# An antibody Fv against an actinomycete nucleotidyltransferase domain

The surface covered by this antibody consisted of a helix, the loop leading into it and the edge of a neighbouring strand. It belonged to a nucleotidyltransferase domain protein from Actinomycetota.

Target: MYPAAAHPACVRYDTHMTSREAIRRLNRDRKKLRALHVLHIAVFGSTARDEATPHSDVDLLVEFEPGAPVGLFAYVRLLDHLADVMNSRIDLATPGALRPEMRDEIMAEAIRAF

Starting Fv: VH: QVQLQQSGPELVRPGASVKMSCKASGYDLTRSLAHWVKQRPGQALEWIGMIYVRQGTVTLNQKFRGKATLNVDKSSNTAYMQLSSLTSEDSAVYYCARVTVSNTYWGQGTTLTVSS VL: DIQMTQSPASLSASVGETVTITCRASENVINLLTWYQQKQGKSPQLLVYNANNLAEGVPSRFSGSGSGTQFSLKINSLQPEDFGGYFCQHDYRVPYTFGGGTKLEVK

In silico complex, binder last:
């Protein structure tokens, strides 16, 4: 059982996206995300470390189905949809788009929803 | 009816910087990607980069890293591009475009002339 | 970077004729190929996306086809307003490069 009062009170109570809540939302939306060509999706960054503030972006790592025709229109549909699902600012990345110097850190901290 | 209004023509000296704007009107295009494109006479168009207007996330063509900086002011539905360290190679017409879930809209272009 | 090669570079035709413009990608871009029209001194306008989908408001005399590395834009029964420039662009991966363009001129 995670102790509710072990750190600064504001993180626990209100508007912060926790890793558990982010993962829950993504799993609840799995069918729609699959229809948008998402094979795997994970949370990283401050949300994954449970260090998010009300102003933090929710960093999401997306892997698309191999051969999926994800062009500009499909990409903006996914961005717009995920912004609605998370009801937060999001930052969307793919493994191939990660800068090499950041890739190992991001992959190590990512918490996979599916 | 959607209109993208770009800022007026610019005449600048080498080494300077310039900031161009692209304002959407007619309806809210915050759920869009704003793209910037360079067109020099007699040459193919070049894709510079894009910014997700709703949230400010930027993707740049590697060729334009250090040259172009993209920003957005969501409240005014305006995308911006700054070009730095200008040379004669930067003289061109620059277009903005907005890609939504179903459409692409183009601005009228901004002519940049870099003259010594 | 993916190179896009358009042909022909210029084409003369009369009103009422049917013309075809082609675009070849140096790598497989699936169906992520867009066609634009650009008249002299004007901004591009979207015609076709994802190889064969007509954009809203585009006349049905325009059609796109192809996949992989080979794509075509066909214009049936040319109208006076169809003369101008045509460009392809892929949106498979950044940078989203353009073809060199085709100038369609009245004969």
């Amino acid at each position: 059982m995670y102790p509710a009062a072990a750190h600064p009170a504001c993180v626990r109570y209100d508007t912060h996206m926790t890793s558990r809540e982010a993962i829950r939302r993504l799993n609840r939306d799995r069918k729609k995300l699959r229809a948008l060509h998402v094979l795997h999706i994970a949370v990283f960054g401050s949300t994954a470390r449970d260090e998010a503030t009300p102003h933090s972006d929710v960093d999401l790592l997306v892997e698309f189905e191999p051969g999926a025709p994800v062009g500009l229109f499909a990409y903006v549909r996914l961005l717009d949809h995920l912004a609605d699902v998370m009801n937060s600012r999001i930052d969307l990345a793919t493994p191939g788009a990660l800068r090499p110097e950041m890739r190992d850190e991001i992959m190590a901290e990512a918490i996979r929803a599916f | 009816q959607v209109q993208l209004q770009q800022s007026g023509p610019e005449l600048v000296r080498p080494g300077a910087s310039v900031k161009m704007s692209c304002k959407a009107s007619g309806y809210d295009l915050t759920r869009s990607l704003a793209h910037w494109v360079k067109q020099r006479p007699g040459q193919a168009l070049e894709w510079i980069g894009m910014i997700y207007v709703r949230q400010g996330t930027v993707t740049l063509n590697q060729k334009f890293r250090g040259k172009a900086t993209l920003n957005v002011d969501k409240s005014s539905n305006t995308a911006y591009m700054q070009l730095s360290s200008l040379t004669s190679e930067d003289s061109a017409v620059y277009y903005c475009a907005r890609v939504t879930v179903s459409n692409t809209y183009w601005g009228q272009g901004t002519t940049l002339t870099v003259s010594s | 970077d993916i190179q896009m090669t358009q042909s022909p570079a210029s084409l003369s035709a009369s009103v009422g004729e049917t013309v075809t413009i082609t675009c070849r990608a140096s790598e497989n871009v699936i169906n992520l190929l867009t066609w634009y029209q650009q008249k002299q001194g004007k901004s591009p306008q979207l015609l076709v996306y994802n190889a064969n989908n007509l954009a809203e408001g585009v006349p049905s005399r325009f059609s796109g086809s192809g996949s992989g590395t080979q794509f075509s834009l066909k214009i049936n029964s040319l109208q006076p307003e169809d003369f101008g420039g045509y460009f392809c662009q892929h949106d498979y991966r950044v940078p989203y490069t353009f073809g060199g363009g085709t100038k369609l001129e009245v004969k």

The helix offered hydrophobic Leu72, Phe73, Val76 and Leu79, alongside charged Arg77, Asp80 and Asp84. Pro69 and Gly71 lay in the loop, and Ile90 in the strand. Binder residues carry a VH or VL label and are numbered sequentially along each chain; unlabelled residues are the target's.

All structures and binding effects here were computed, not measured. Each mutant was built on, and compared with, the best design up to that point, called the working design.

## The strand edge and the helix face

We began with VH Q55E and VL L32F. VH Gln55, in CDR-H2, had packed against Ile90 and hydrogen-bonded to its backbone, while VL Leu32, in CDR-L1, had rested on Pro69 and Gly71. The result was a predicted loss, and no reliable pose emerged. Glutamate lacks glutamine's hydrogen-bond donor and phenylalanine may have crowded the loop, but both explanations were conjecture.

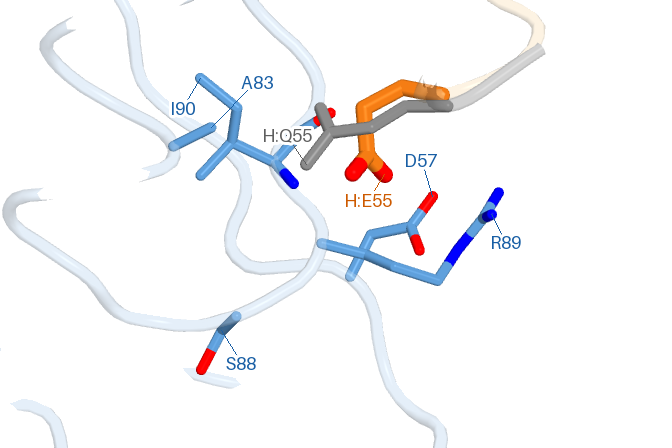
VH Q55E near Arg89 and Ile90, with the old side chain gray, the new one orange and target residues blue. Dashes in these pictures mark polar contacts in a single prediction; only those that persist from model to model count as bonds in the text.

The next mutant paired VH Q55D, at the same Ile90 contact, with VL Y96E, where a CDR-L3 tyrosine had leaned on Leu72. This too gave a predicted loss, with the binder's placement uncertain. An acid may have suited the strand edge poorly, and a charge against hydrophobic Leu72 could also have been costly.

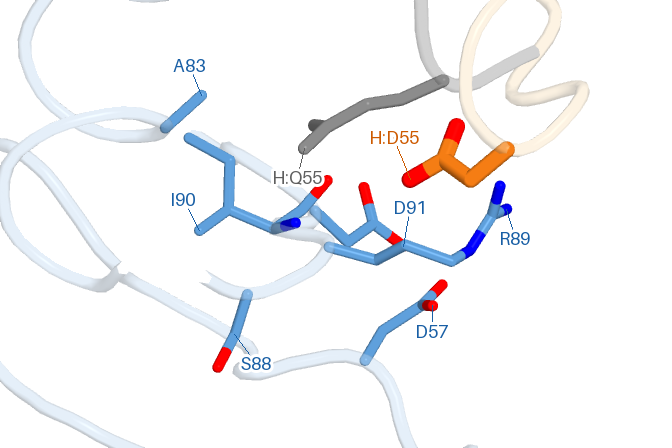
VH Q55D with the target's Asp57, Arg89, Ile90 and Asp91.

In VH L33V/S102N, the CDR-H1 leucine had packed on Val76 and the CDR-H3 serine had only grazed Phe73. Predicted binding was essentially unchanged. VH Val33 met Tyr75, VH Asn102 found no lasting partner, and small contacts came and went elsewhere. These trades apparently cancelled, and the starting Fv remained the working design.

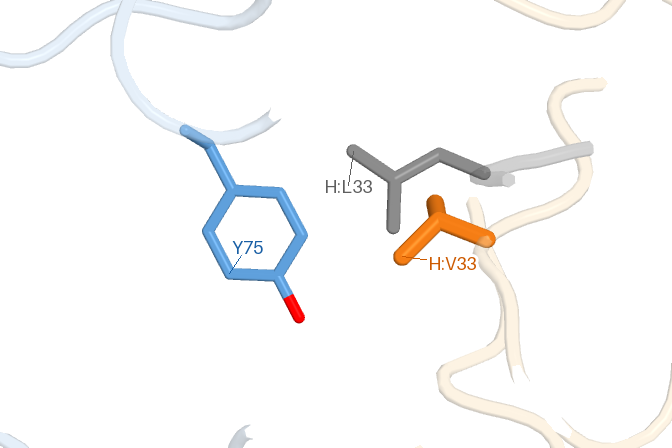
VH L33V beside Tyr75.

Then came VH V101G and VL Y49M. The CDR-H3 valine had pressed against Arg77 and hydrogen-bonded to it through its own backbone; the framework tyrosine had lain on Phe73. A large predicted gain made this the working design. VH Gly101 kept the backbone bond, and VL Met49 still covered Phe73. Farther along, VH Tyr52 gained a hydrogen bond to Asp80, and VH Arg54 one to that residue's backbone. Less bulk perhaps let the Fv settle better on the helix, though neither replacement could be credited alone.

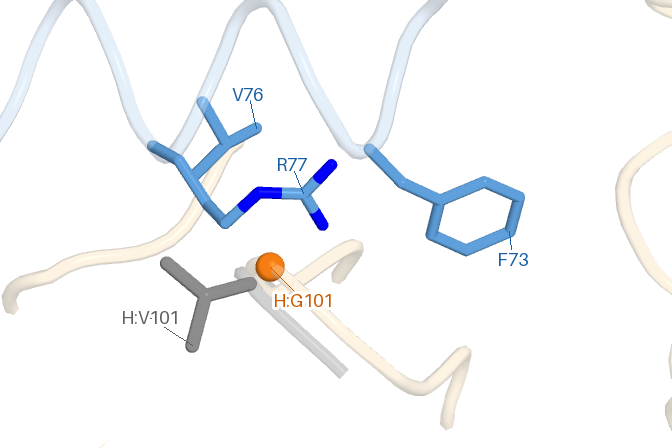
VH V101G with Phe73, Val76 and Arg77.

## The acidic end of the helix and the proline loop

VH Arg54 now formed salt bridges with Asp80 and Asp84 and packed on Ala83, whereas VL Ile30 merely brushed Gly67 and Ala68. With VH R54I and VL I30M, the prediction stayed about level, so neither was kept. VH Ile54 abandoned the acids and hardly reached Arg89, but VL Met30 spread across Gly67, Ala68 and Pro69. Better packing on the loop may have offset the missing charge pairs.

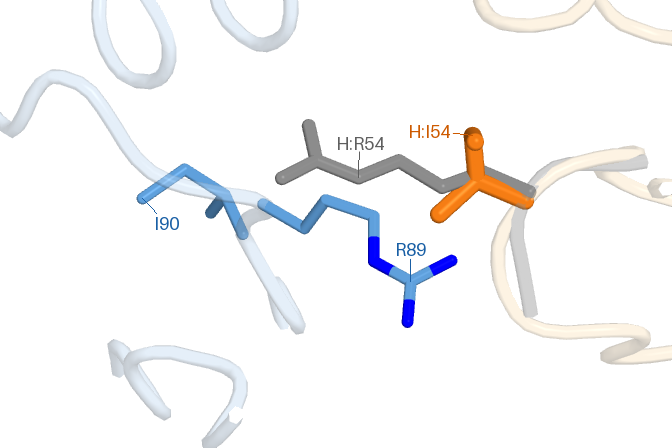
VH R54I near Arg89 and Ile90.

VH L33T and VL L32A shortened two leucines, the first lying on Val76 and the second across Pro69, Val70 and Gly71. The pair brought a predicted gain and was carried forward. VH Thr33 made only light contact with Leu72 and Val76, and VL Ala32 sat on Val70. Around it, VL Ile30 reached Val70, and VL Asn31 and VL Asn50 hydrogen-bonded to the Val70 backbone. Alanine plausibly made room for these neighbours, although threonine may have contributed too.

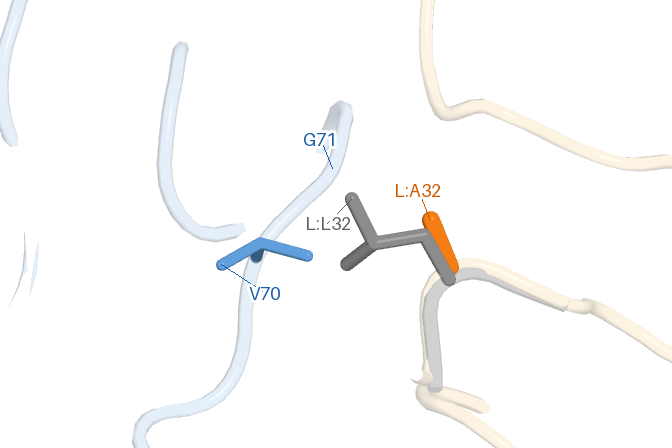
VL L32A beside Val70 and Gly71.

VH R54L and VL N31S followed. The arginine had engaged Asp80 and Asp84, and the asparagine had packed on Pro69 while bonding to the backbone of Ala68 and Val70. Here there was a predicted loss. VH Leu54 scarcely touched Asp80 and Ala83, VL Ser31 only skimmed Val70, and VL Asn50 lost its bond. Polar contacts had gone at both ends of the site, seemingly with nothing to compensate.

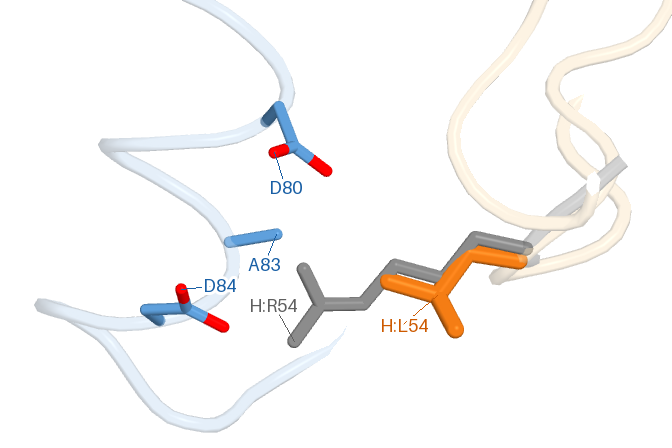
VH R54L with Asp80, Ala83 and Asp84.

## The start of the helix and CDR-H2

In the mutant combining VH T100Y and VL D91E, the threonine had been in faint contact with Phe73 and Val76. The aspartate had nestled against Gly71 and Leu72, hydrogen-bonding to the Leu72 backbone. The predicted loss was large, and the complex could not be placed with confidence. Both new side chains were bigger and might have obstructed a close approach.

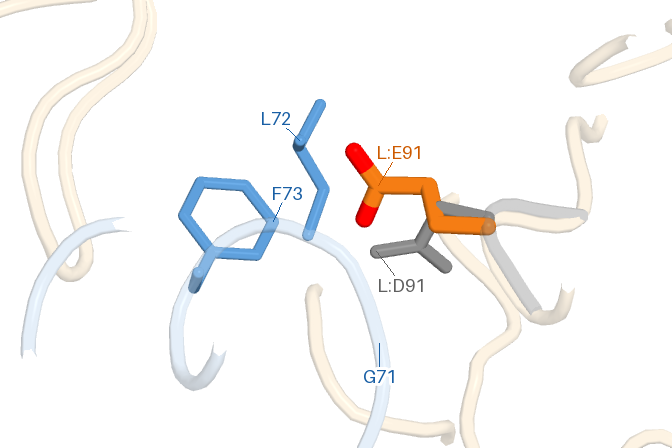
VL D91E with Gly71, Leu72 and Phe73.

VH Y52D removed a ring that had packed on Leu79 and hydrogen-bonded to Asp80, while its partner, VL T34I, enlarged a residue at the fringe of Phe73. A predicted loss followed. The pose shifted: VH Asp52 bonded to Tyr75, VL Ile34 packed on Leu72 and Phe73, and VH Arg54 left Asp80 to lie near the like-charged Arg89. The tyrosine had probably helped hold CDR-H2 in register.

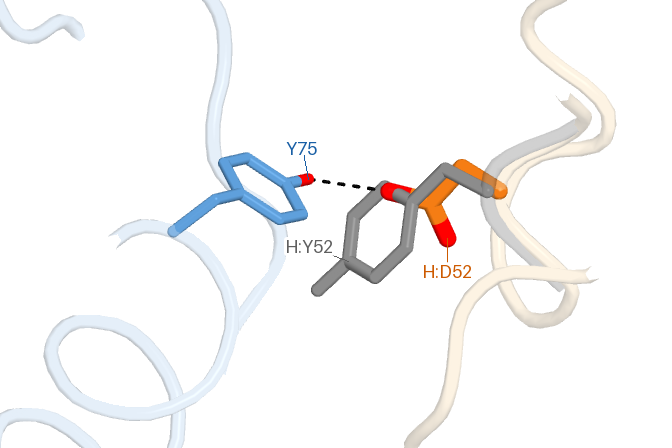
VH Y52D beside Tyr75.

VH Y52L replaced the same Leu79 and Asp80 contact, this time alongside VL Y92N, whose tyrosine had rested on Val70. This produced a large predicted loss. VH Leu52 packed on Tyr75, VL Asn92 barely reached the loop, and the Fv moved again, with VH Arg54 turning to the target's Asp57 and Asp91. Both replacements of VH Tyr52 had thus accompanied a shift, suggesting that hydrophobicity alone could not substitute for its ring and hydroxyl.

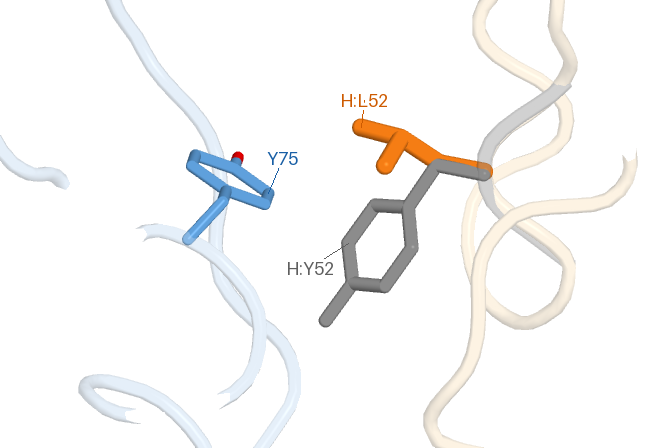
VH Y52L beside Tyr75.

Next, VH T57L removed a hydroxyl that had bonded to Arg89, and VL D91E again lengthened the aspartate against Gly71 and Leu72. The mutant showed a large predicted loss and no dependable pose. Glutamate had now given this result with two different partners, making it the likelier cause, although it was never tested alone.

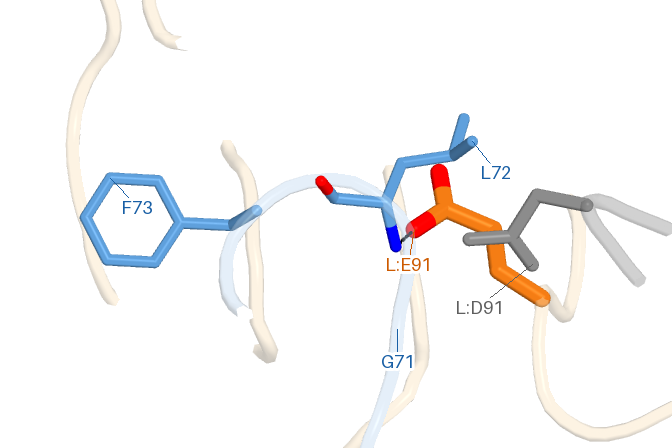
VL D91E with Gly71, Leu72 and Phe73.

## Along the helix from the strand edge

VH R54N/Q55Y changed two neighbours: the arginine facing Asp80 and Asp84, and the glutamine engaging Arg89 and the Ile90 backbone. Together they gave a predicted loss. VH Tyr55 lay across Ala83, Ser88 and Arg89, but VH Asn54 held no consistent contact. The ring appeared to fit, so the missing salt bridges seemed the more probable cost.

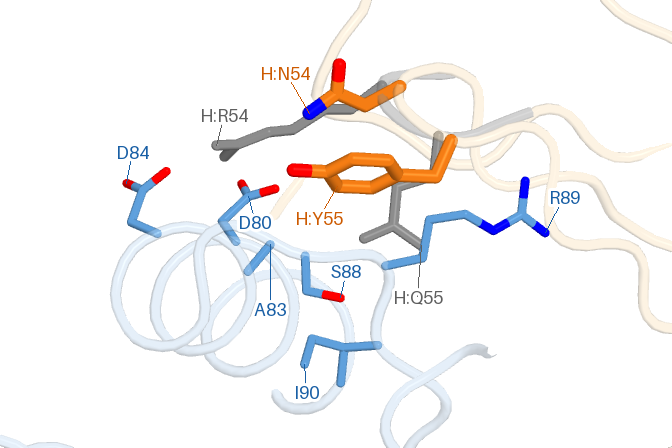
VH R54N/Q55Y with Asp80, Ala83, Asp84, Ser88 and Arg89.

VH R54S and VL N31K again replaced the arginine at the acidic patch and the asparagine bonded to the loop backbone. The outcome was a large predicted loss. Neither new residue kept a stable contact, VH Gln55 lost its bond to Ile90, and VL Tyr92 left Val70. Serine was presumably too short to reach the acids, and lysine a poor substitute for an amide that fitted the backbone.

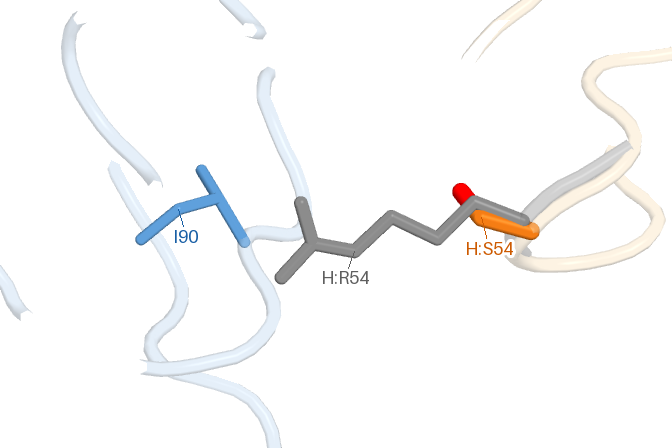
VH R54S near Ile90.

VH Q55F and VL D91I put hydrophobic side chains where glutamine had met Arg89 and Ile90, and aspartate had met Gly71 and Leu72. With a predicted gain, this became the working design. VH Phe55 packed on Ala83 and Arg89, and VL Ile91 on Leu72 and Phe73. Each kept the hydrogen bond made by its own backbone. Isoleucine likely suited that oily patch better than an acid, and the ring could cover the aliphatic part of Arg89, but their shares were not separable.

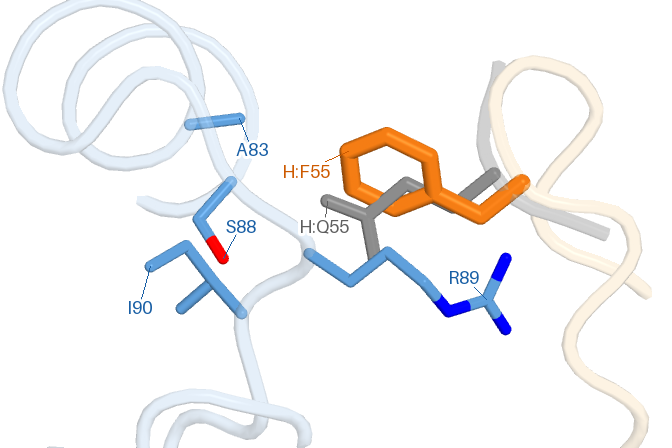
VH Q55F with Ala83, Ser88, Arg89 and Ile90.

VH G101A added a methyl group to the glycine bonded to Arg77, and VL Y92H replaced a tyrosine that had packed on Val70 and Gly96 and bonded to the Gly96 backbone. The predicted loss was large. VH Ala101 kept its bond and pressed on Arg77, as valine once had. VL His92 made no persistent contact, and VL Ile30 and VL Asn31 each lost part of their hold on the loop. Crowding at Arg77, the missing tyrosine, or both could have been responsible.

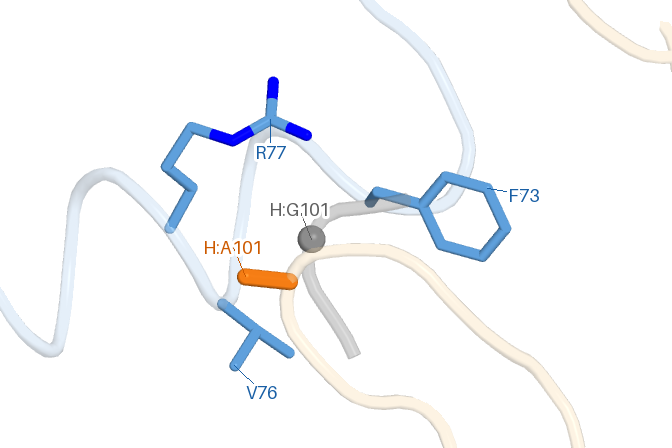
VH G101A with Phe73, Val76 and Arg77.

## The interface as a whole

The best design carried VH L33T/Q55F/V101G and VL L32A/Y49M/D91I. It showed a large predicted gain over the start, with a moderately confident modelled interface.

Final Fv: VH: QVQLQQSGPELVRPGASVKMSCKASGYDLTRSTAHWVKQRPGQALEWIGMIYVRFGTVTLNQKFRGKATLNVDKSSNTAYMQLSSLTSEDSAVYYCARVTGSNTYWGQGTTLTVSS VL: DIQMTQSPASLSASVGETVTITCRASENVINALTWYQQKQGKSPQLLVMNANNLAEGVPSRFSGSGSGTQFSLKINSLQPEDFGGYFCQHIYRVPYTFGGGTKLEVK

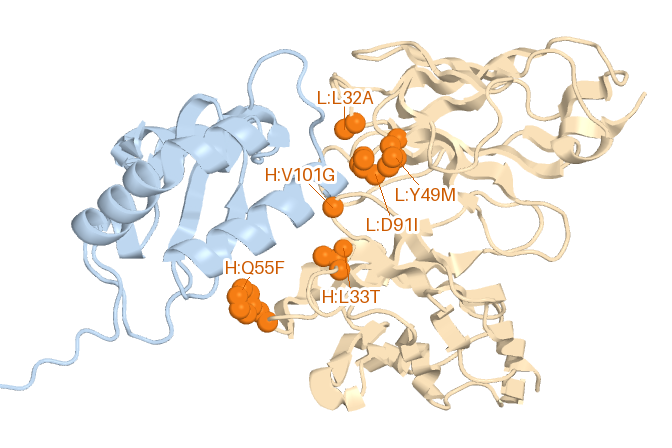
The final complex, with the target pale blue, the binder pale orange and side chains that differ from the start as orange spheres.

Since replacements always came in pairs, preferences at single positions remained inferences. The predictions favored a largely hydrophobic cover for Leu72 and Phe73, supplied by VH His35, VH Val99, VL Met49, VL Ile91 and VL Tyr96. At the other end of the helix they favored VH Tyr52 against Leu79 and Asp80, with VH Arg31 and VH Arg54 facing the acids, although VH Arg54 was once replaced without net cost. Beside Arg89, they favored a ring at VH 55 and a hydroxyl at VH 57.

Small residues were preferred where the chains came close: glycine at VH 101 against Arg77, and alanine at VL 32. The alanine sat among VL Asn31 and VL Asn50, which bonded to the loop backbone, and VL Tyr92, which spanned Val70 and Gly96. The predictions argued against acids at VH 55, glutamate at VL 91 or VL 96, added bulk at VL 32 or VH 101, and giving up VH Tyr52, VL Asn31 or VL Tyr92.